# Designing a Minibinder Against a Chalcone Isomerase Domain-Containing Protein

The target is a chalcone isomerase domain-containing protein from Halieaceae.

Target sequence: MKLLRNTTAALAMALAAAVIADPAPKATADPAGPLALVGEAQLDVMFWSIYRSRLYCPDGVYEPGVRPLRLEIEYLRAIRSEDLVKRTAEEWEQLGIEDPAQERWLATLRELWPDVEKNDVLAVELESDGRATFLHNDSRLGTVPDPAFGQAFVDIWLSPETSRPELRLALTGDRGS

Starting binder, the first lead: MTRAEIEAMIRAMNADELRATLKRKSRQALADYNEKHGMSPEELAADQRDMAGYFARLEGMTLDELQANLRGAYSMPI

Modelled complex:
């Protein structure tokens, strides 16, 4: 059983007092470090083990809106792509997401996503500009350029209103208030 | 049911009621999955063993854990 903390996201900042003396002080607010693991969680539904998830962010630190990020879903049982899409629509409805593009987003996912087998990894990478690229076992499936999509998609796991707050706490290290 | 209605229902149950509800929902979920997708005898037997193990674990769960489990049974992210 994982122990979860309830504290708010906190972080790091930055800036340097070093603005004066040296001929070219480096910016101290460089936000992007290498992607590193923030946290991981397993989704079980009653007796079924469904997937393990892993979140990667710069320097291993999650803050709301951080980019880039990578979210990996390693499936522990086979799931058909149409069930993945149906579940996505249901999670967006539960979050209250009402973007006019939502039906186009779902149609795009129907075209991009394969059925997944046990031990397959479906990953999404959000770039600095908010574009979302999907990968299946490290093979690129495609990119959804609308940054509203990428945010809406990862909110399924990362929003404070997620249906699974225990998973969110494990994924973010209790920092995504 | 709304999320608020589900949460109110969950909070009104004691541990014995939560365990009974989780067992009933587990049996129904497996039956529904088998009806929809068809399972080989081997697949069904494996899920039945996992379900039996889960039922044993329910006896050791705290009230908070039982509530979280039932909340999860009403919500299933991808």
């Amino acid at each position: 059983m994982k122990l979860l903390r309830n504290t708010t996201a906190a972080l790091a900042m930055a800036l340097a007092a070093a603005v004066i003396a040296d001929p070219a002080p480096k910016a101290t607010a460089d936000p992007a470090g290498p992607l590193a693991l923030v946290g991981e969680a397993q989704l079980d539904v009653m007796f079924w083990s469904i997937y393990r998830s892993r979140l990667y962010c710069p320097d291993g630190v999650y803050e709301p809106g951080v980019r880039p990020l990578r979210l990996e879903i390693e499936y522990l049982r086979a799931i058909r792509s149409e069930d993945l899409v149906k579940r996505t629509a249901e999670e967006w409805e539960q979050l209250g997401i009402e973007d006019p593009a939502q039906e186009r987003w779902l149609a795009t996912l129907r075209e991009l996503w394969p059925d997944v087998e046990k031990n397959d990894v479906l990953a999404v990478e959000l770039e600095s500009d908010g574009r979302a690229t999907f990968l299946h076992n490290d093979s690129r499936l495609g990119t959804v350029p609308d940054p509203a999509f990428g945010q809406a998609f990862v909110d399924i796991w990362l929003s404070p209103e997620t249906s699974r707050p225990e998973l969110r706490l494990a994924l973010t290290g209790d920092r995504g208030s | 049911m709304t999320r608020a209605e589900i949460e109110a229902m969950i909070r009104a149950m004691n541990a014995d009621e939560l365990r009974a509800t989780l067992k009933r929902k587990s049996r129904q979920a497996l039956a529904d999955y088998n009806e929809k997708h068809g399972m080989s005898p081997e697949e069904l037997a494996a899920d039945q063993r996992d379900m039996a193990g889960y039922f044993a674990r329910l006896e050791g769960m705290t009230l908070d854990e039982l509530q979280a489990n039932l909340r999860g049974a009403y919500s299933m992210p991808i």

Every structure and binding effect described here was computed, not measured; plausible as they may be, they are predictions only.

## Lys36 to Arg with Asn69 to Glu

The first mutant carried two mutations. Lys36, on the binder's second helix, formed a salt bridge with the target's Asp83. Asn69, on the fourth helix, had no steady contact with the target.

The Arg36/Glu69 form of the binder was predicted to grip the target more tightly, and it became the current lead. Arg36 kept the salt bridge to Asp83, and its backbone gained a hydrogen bond to the target's Arg80. Glu69 made only slight contact with Met46. Elsewhere, the binder's Leu22 now packed on Met46, and Tyr33 reached Arg77 and the backbone of Ala78. With both mutations made together, neither could be given the credit.

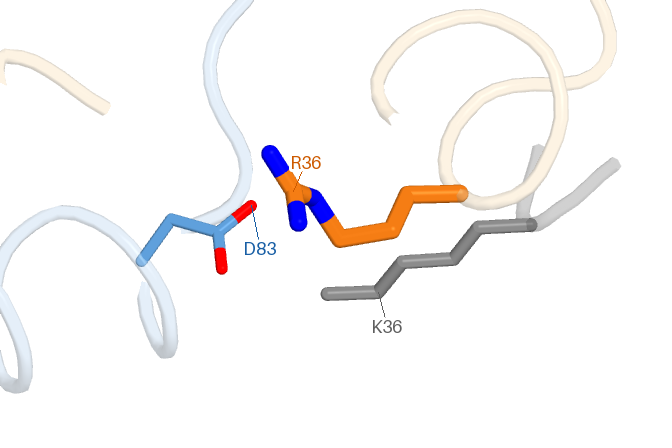
Lys36 to Arg beside the target's Asp83, with the old side chain in gray, the new one in orange and the target's residues in blue. Only one of the repeated predictions is pictured each time, with dashes for its possible hydrogen bonds; the description keeps to bonds found in a majority of the models.

## Tyr54 to Arg

Tyr54 sits on the binder's third helix, where its ring packed against the target's Met46 and Phe47.

Carrying Arg54, the binder was predicted to attach to the target far less firmly, so the lead kept its tyrosine. Arg54 still lay against Phe47 but lost Met46, and Leu22 also came away from Met46 as the pose shifted. A likely reason is that a charged side chain is a poor substitute for an aromatic ring on a greasy surface.

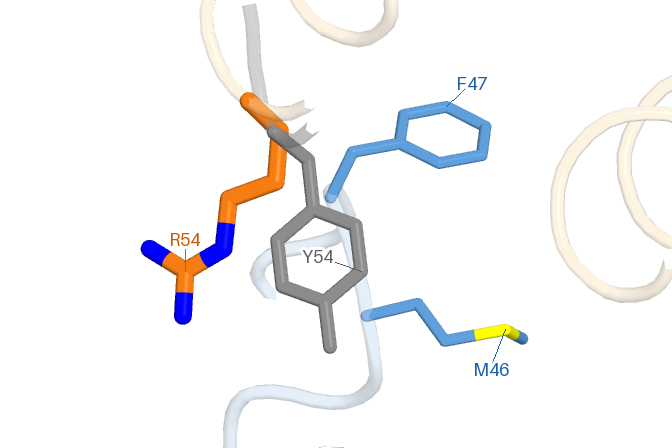
Tyr54 to Arg, shown with Met46 and Phe47 of the target.

## Leu22 to Lys with Leu30 to Arg

Both of these leucines are on the second helix. In the current lead, Leu22 packed on the target's Met46 and Leu30 on its Phe47. This mutant replaced both with long, positively charged residues.

Under the Lys22/Arg30 pair, binding to the target was predicted to be far worse, and the lead was unchanged. The model gave no reliable placement for the mutant, so no new contacts can be described. The loss is consistent with putting two charges where two hydrophobic side chains had met hydrophobic partners, though the pair does not show which substitution did more harm.

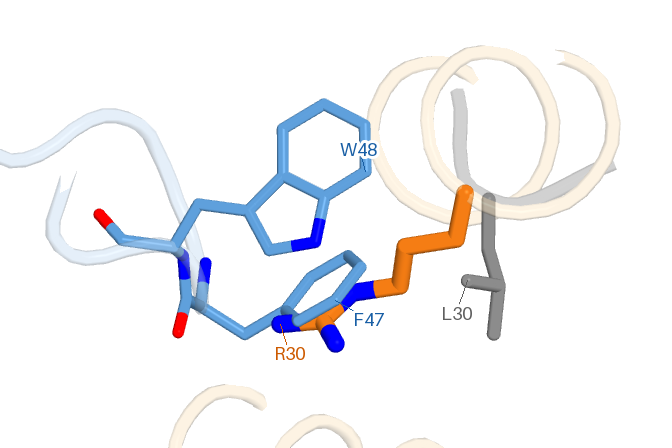
Leu30 to Arg, laid onto the earlier design's pose, with Phe47 and Trp48 of the target.

## Lys23 to Arg with Asp50 to Ala

Lys23, on the second helix, had no steady contact with the target. Asp50, on the third, lightly touched Phe47.

The Arg23/Ala50 variant was thought to leave this binder about as able to bind the target, and the lead stayed in place. Arg23 still found no steady partner, while Ala50 packed on Phe47. At the end of the chain, Met76 gained Leu43 and Ile78 let go of Trp48 and Ile50. Swapping a charge for a small nonpolar group beside Phe47 seems reasonable chemistry, but it brought no clear predicted gain.

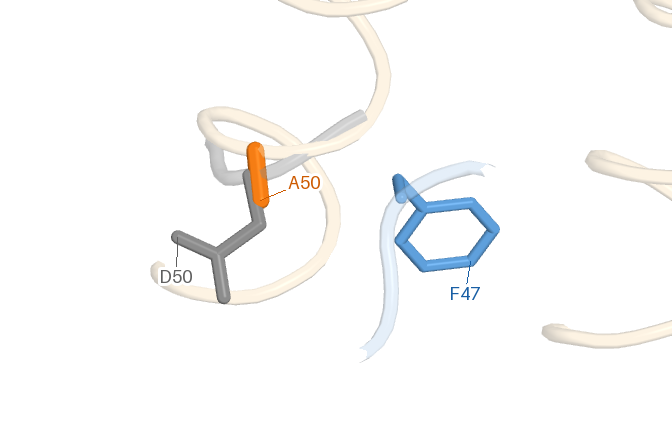
Asp50 to Ala, shown with Phe47 of the target.

## Pro77 to Gln

Pro77 lies in the loop that ends the binder, and it only grazed the target's Val45 and Arg87.

The sequence containing Gln77 was predicted to bind the target with about the same tightness, so proline was retained. Gln77 packed on the target's Arg164 instead. Nearby, Ser75 lost its backbone hydrogen bond to Arg87, and Ile78 exchanged Trp48 and Ile50 for Leu84. Contacts gained and lost may roughly have balanced.

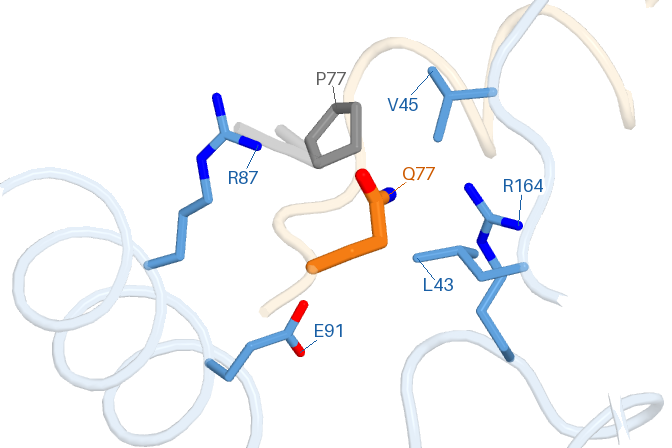
Pro77 to Gln, shown with Leu43, Val45, Arg87, Glu91 and Arg164 of the target.

## Arg36 to Glu

This mutation reversed the charge at position 36. In the current lead, Arg36 bridged to Asp83 and its backbone bonded to Arg80.

With Glu36 introduced, the predicted affinity of the binder for the target fell, and Arg36 was kept. Glu36 sat close to Asp83, two negative charges together, and their repulsion probably contributed to the loss. The neighboring His37 picked up hydrogen bonds to Arg80 and Asp83, but Tyr33 lost its contacts with Arg77 and Ala78, and Leu22 lost Met46.

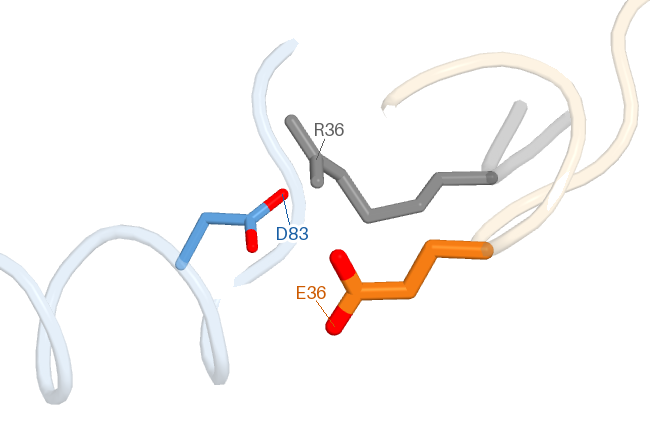
Arg36 to Glu, shown with Asp83 of the target.

## Lys25 to Leu with Tyr54 to Arg

Arginine returned at position 54, this time with a second mutation. Lys25, on the second helix, brushed Met46, while Tyr54 packed on both Met46 and Phe47.

The Leu25/Arg54 form of the binder was predicted to grip the target far less tightly, and neither mutation entered the lead. Leu25 made only faint contact with Thr8 and Met46. Arg54 again held Phe47 but not Met46, and Leu22 again lost Met46. The extra hydrophobic residue evidently did not rescue the mutant, in keeping with the cost predicted for Arg54 alone.

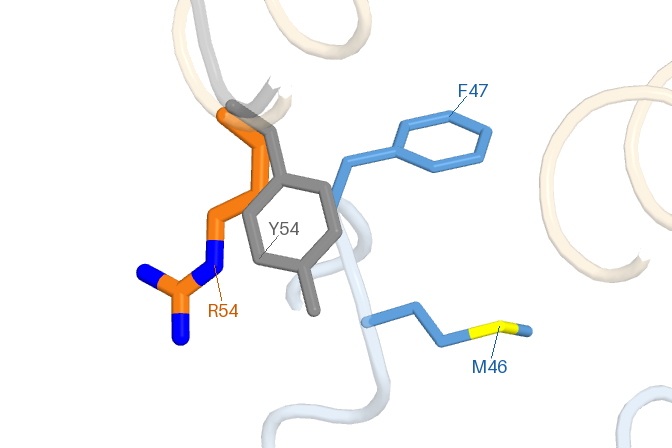
Tyr54 to Arg, with the old binder laid onto the new pose, beside Met46 and Phe47 of the target.

## Ser26 to Val

Ser26, on the second helix, packed its small side chain against the target's Phe47.

Carrying Val26, the binder was predicted to attach to the target less firmly, so serine remained. At the site itself, contact actually grew: Val26 packed on both Met46 and Phe47. Yet the pose shifted, Leu22 lost Met46 and Tyr33 lost Trp48. The bulkier side chain may have disturbed its neighbors, a reminder that more local contact need not mean better predicted binding.

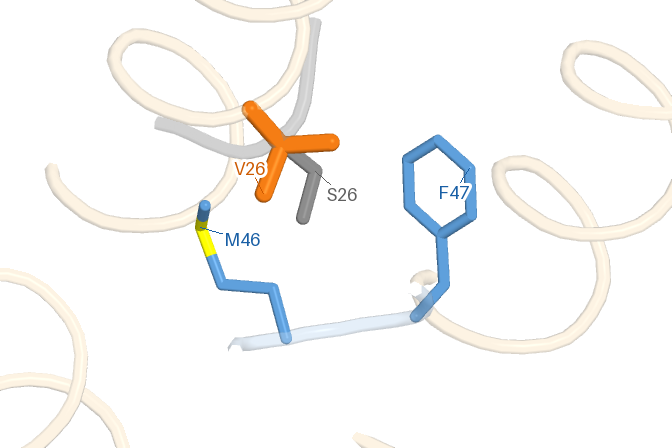
Ser26 to Val, shown with Met46 and Phe47 of the target.

## Pro77 to Ala

Here the proline in the end loop, with its slight contacts to Val45 and Arg87, was cut back to alanine.

Under Ala77, binding to the target was predicted to be largely unaffected, and the lead did not change. Ala77 had no steady contact of its own. Ser75 moved from Arg87 to pack on Ser163, while Ile78 left Trp48 and Ile50 and packed on Arg87. Because Pro77 had contributed so little contact, its side chain was probably easy to spare.

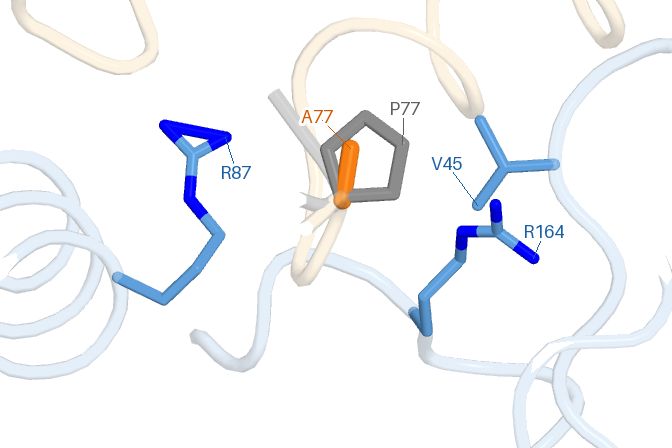
Pro77 to Ala, shown with Val45, Arg87 and Arg164 of the target.

## Leu30 to Ile with Glu69 to Lys

Leu30 packed on Phe47 from the second helix. Glu69, on the fourth, barely reached Met46. This mutant changed the shape of the first and reversed the charge of the second.

The Ile30/Lys69 variant was thought to leave this binder less able to bind the target, and the lead held. Ile30 still packed on Phe47, whereas Lys69 had no steady contact. Leu22 lost Met46, and Ile78 moved to Arg87, Thr88 and Phe153. The predicted loss cannot be assigned to either mutation from this mutant alone.

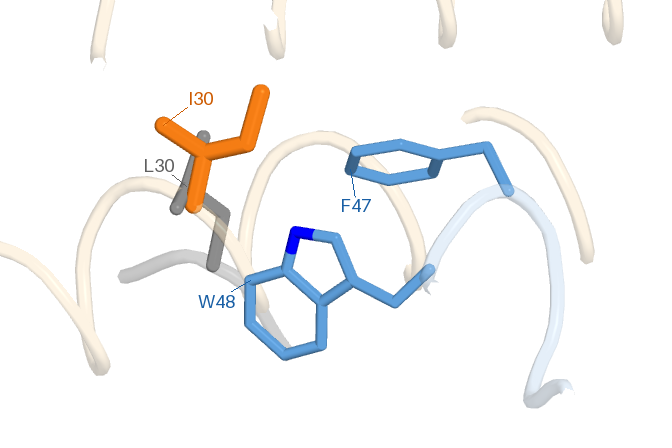
Leu30 to Ile, shown with Phe47 and Trp48 of the target.

## Glu69 to Thr

This time position 69 changed alone, from a charged residue with a light touch on Met46 to a smaller, neutral one.

The sequence containing Thr69 was predicted to bind the target more loosely, so Glu69 stayed. Thr69 made no steady contact, and Leu22 lost its packing on Met46. Glutamate's own contact was too slight to explain the result; its benefit may be indirect, but the contacts do not settle how.

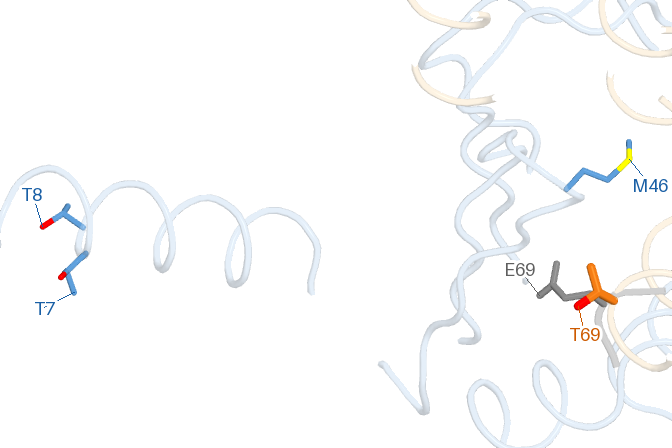
Glu69 to Thr, shown with Thr7, Thr8 and Met46 of the target.

## Arg36 to Lys

This mutation restored the starting residue at position 36 while Glu69 remained. Arg36 had the salt bridge to Asp83 and the backbone hydrogen bond to Arg80.

With Lys36 introduced, the predicted affinity of the binder for the target held about steady, and the lead kept arginine. Lys36 preserved the salt bridge and packed on Arg80, though the backbone bond was gone. Either positive side chain can answer Asp83's negative charge. The result also hints that Glu69 accounted for much of the first mutant's predicted gain.

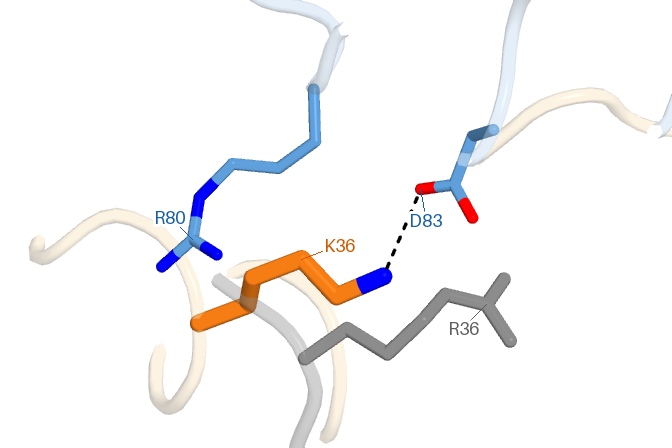
Arg36 to Lys, shown with Arg80 and Asp83 of the target.

## Tyr33 to Ile

Tyr33, on the second helix, packed on the target's Trp48 and Arg77, and its side chain hydrogen-bonded to the backbone of Ala78.

The Ile33 form of the binder was predicted to grip the target less tightly, and tyrosine was retained. Ile33 still packed on Trp48 but lost both Arg77 and the bond to Ala78. Isoleucine is hydrophobic but has neither an aromatic ring nor a hydroxyl group, so it could not replace all that tyrosine had offered.

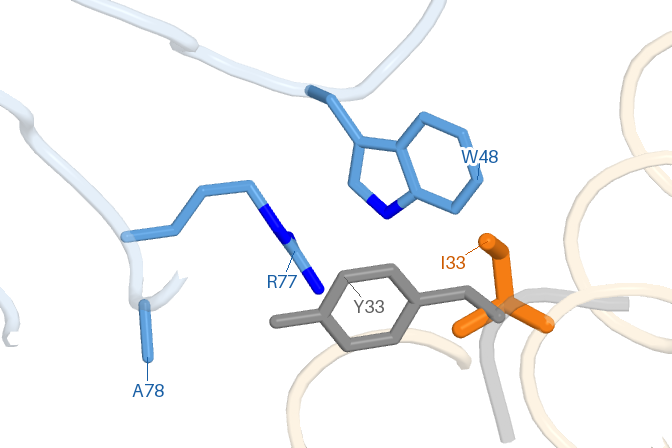
Tyr33 to Ile, shown with Trp48, Arg77 and Ala78 of the target.

## Tyr33 to His

The same tyrosine, with the same three partners, was now exchanged for a smaller, polar aromatic residue.

Carrying His33, the binder was predicted to attach to the target less firmly, leaving the lead as it was. His33 packed on Trp48 and hydrogen-bonded to Arg77, but the bond to Ala78's backbone was missing, as it had been with isoleucine. That shared loss is one plausible reason for both results.

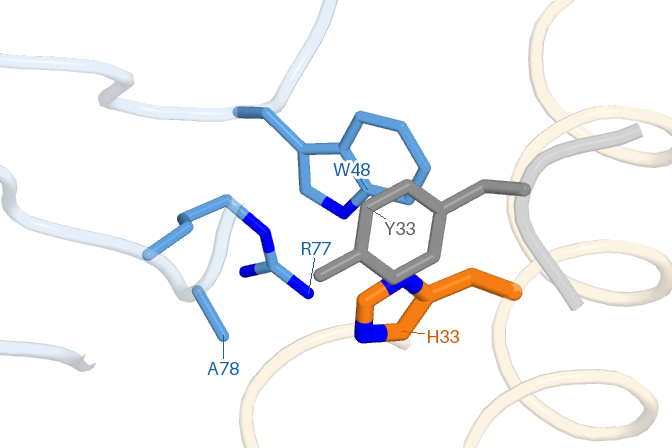
Tyr33 to His, shown with Trp48, Arg77 and Ala78 of the target.

## Pro77 to Arg

The end loop's Pro77, still only grazing Val45 and Arg87, was next replaced by a long, charged residue.

Under Arg77, binding to the target was predicted to be about the same, so the lead retained proline. The new residue's backbone hydrogen-bonded to the target's Arg87, while Ser75 gave up its own backbone bond there. Met76 gained packing on Leu43 and Arg87. As with glutamine and alanine, the loop found other contacts without a clear net change.

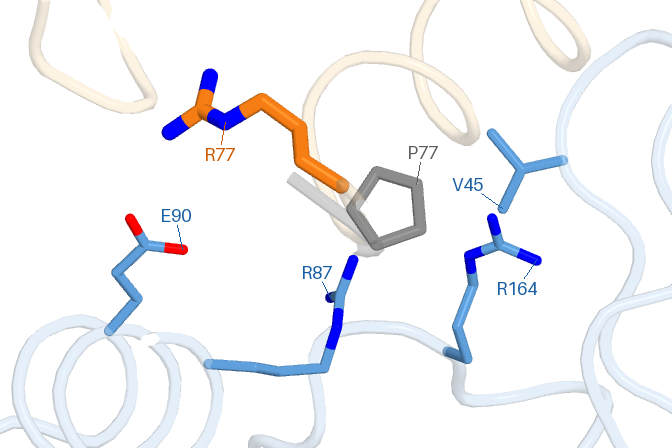
Pro77 to Arg, shown with Val45, Arg87, Glu90 and Arg164 of the target.

## Met76 to Phe

Met76, also in the end loop, held the target's Arg87 through a backbone hydrogen bond, with no steady side-chain packing in the current lead.

The Phe76 variant was thought to leave this binder better able to bind the target, and it became the new lead, alongside Arg36 and Glu69. Phe76 packed on Leu43, Val45 and Arg87, and its backbone bonded to Arg87 and Glu91. Arg3, Tyr74 and Ser75 also gained hydrogen bonds, to Glu161, Gln94 and Gln94 respectively. The broad aromatic ring probably suited this partly hydrophobic site.

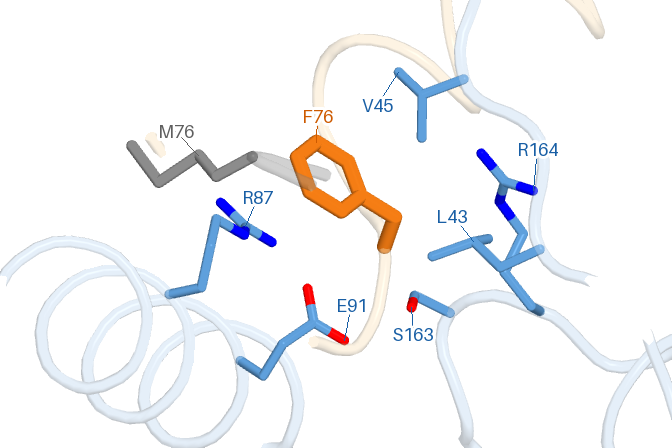
Met76 to Phe, with the old binder laid onto the new pose, beside Leu43, Val45, Arg87, Glu91, Ser163 and Arg164 of the target.

## Met1 to Ser with His37 to Phe

Met1, at the start of the chain, lightly touched Glu93 and Gln94. His37, on the second helix, packed on Ala78, Ile79 and Arg80.

The sequence containing Ser1 and Phe37 was predicted to bind the target with about the same tightness, and the lead was not replaced. Ser1 had no steady contact, while Phe37 packed on the same three residues as histidine. The hydrogen bonds from Arg3 to Glu161 and from Tyr74 to Gln94 disappeared, though Ser75 found Glu91. Keeping the packing at position 37 may have helped offset these losses.

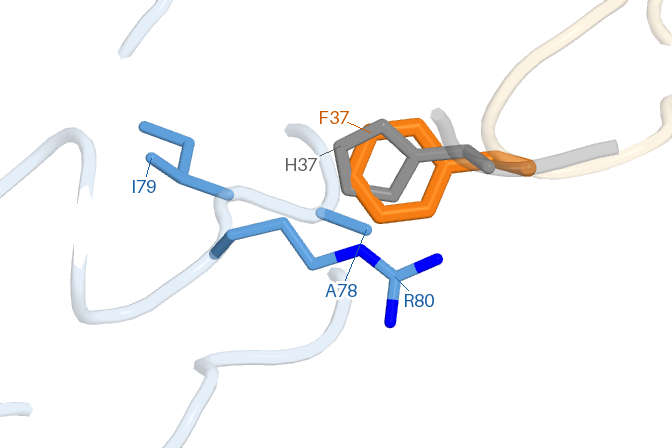
His37 to Phe, shown with Ala78, Ile79 and Arg80 of the target.

## Arg36 to Gln with Phe76 to Tyr

In the current lead, Arg36 bridged to Glu82 and Asp83 and its backbone bonded to Arg80. Phe76 packed on Leu43, Val45 and Arg87, with backbone bonds to Arg87 and Glu91.

With Gln36 and Tyr76 introduced, the predicted affinity of the binder for the target stayed about level, and the lead stood. Gln36 made only faint contact with Arg80 and Asp83. Tyr76 kept all of phenylalanine's contacts and added Arg164. The aromatic ring was thus conserved, but a small loss at one position could be hiding a small gain at the other.

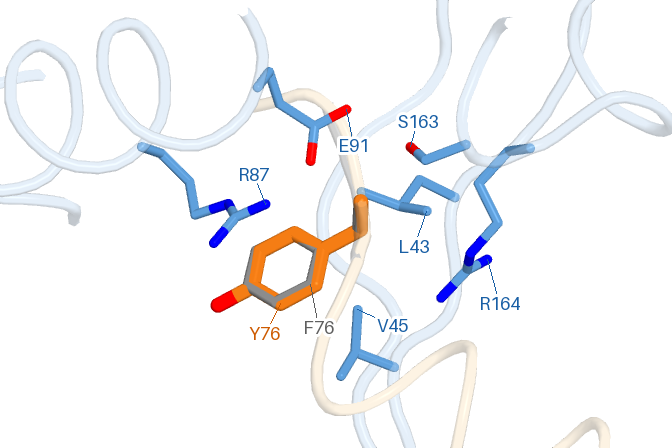
Phe76 to Tyr, shown with Leu43, Val45, Arg87, Glu91, Ser163 and Arg164 of the target.

## The best design

The best design was the lead carrying Arg36, Glu69 and Phe76, predicted to bind far better than the starting binder.

Final sequence: MTRAEIEAMIRAMNADELRATLKRKSRQALADYNERHGMSPEELAADQRDMAGYFARLEGMTLDELQAELRGAYSFPI

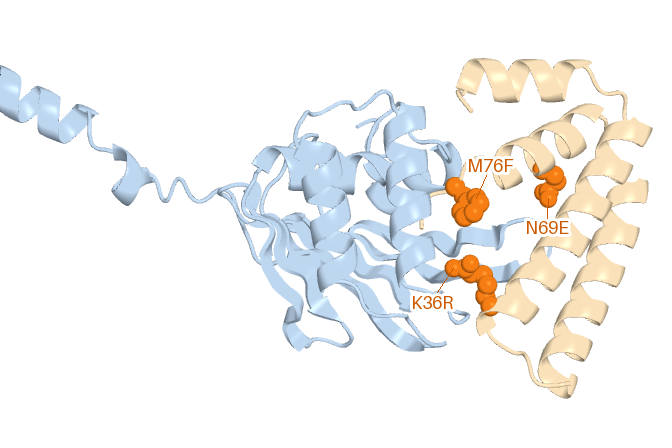
The whole final complex, with the target in pale blue, the binder in pale orange and the side chains that differ from the start as orange spheres.

## What this target wants from a binder

The predictions favor a hydrophobic face against the target's Met46, Phe47 and Trp48. Tyr54 is its clearest anchor, since arginine there was predicted to be very costly both times. Leu22 and Leu30 belong to the same face, and charging both together should be avoided. Tyr33 is best kept, for its ring and its bond to Ala78, and Ser26 is best left small.

Near Asp83, position 36 suits a positive side chain, with lysine and arginine about equal. Glutamate is the one to avoid; glutamine was tolerated, but only in a mutant that also carried Tyr76. Glutamate is favored at position 69, for reasons the contacts leave open.

In the end loop, position 76 wants an aromatic side chain against Leu43, Val45 and Arg87. Phenylalanine was predicted to improve on methionine, and tyrosine looked comparable when paired with Gln36. Position 77 is forgiving: glutamine, alanine and arginine all performed about as well as proline, though they were tried only before Phe76 arrived.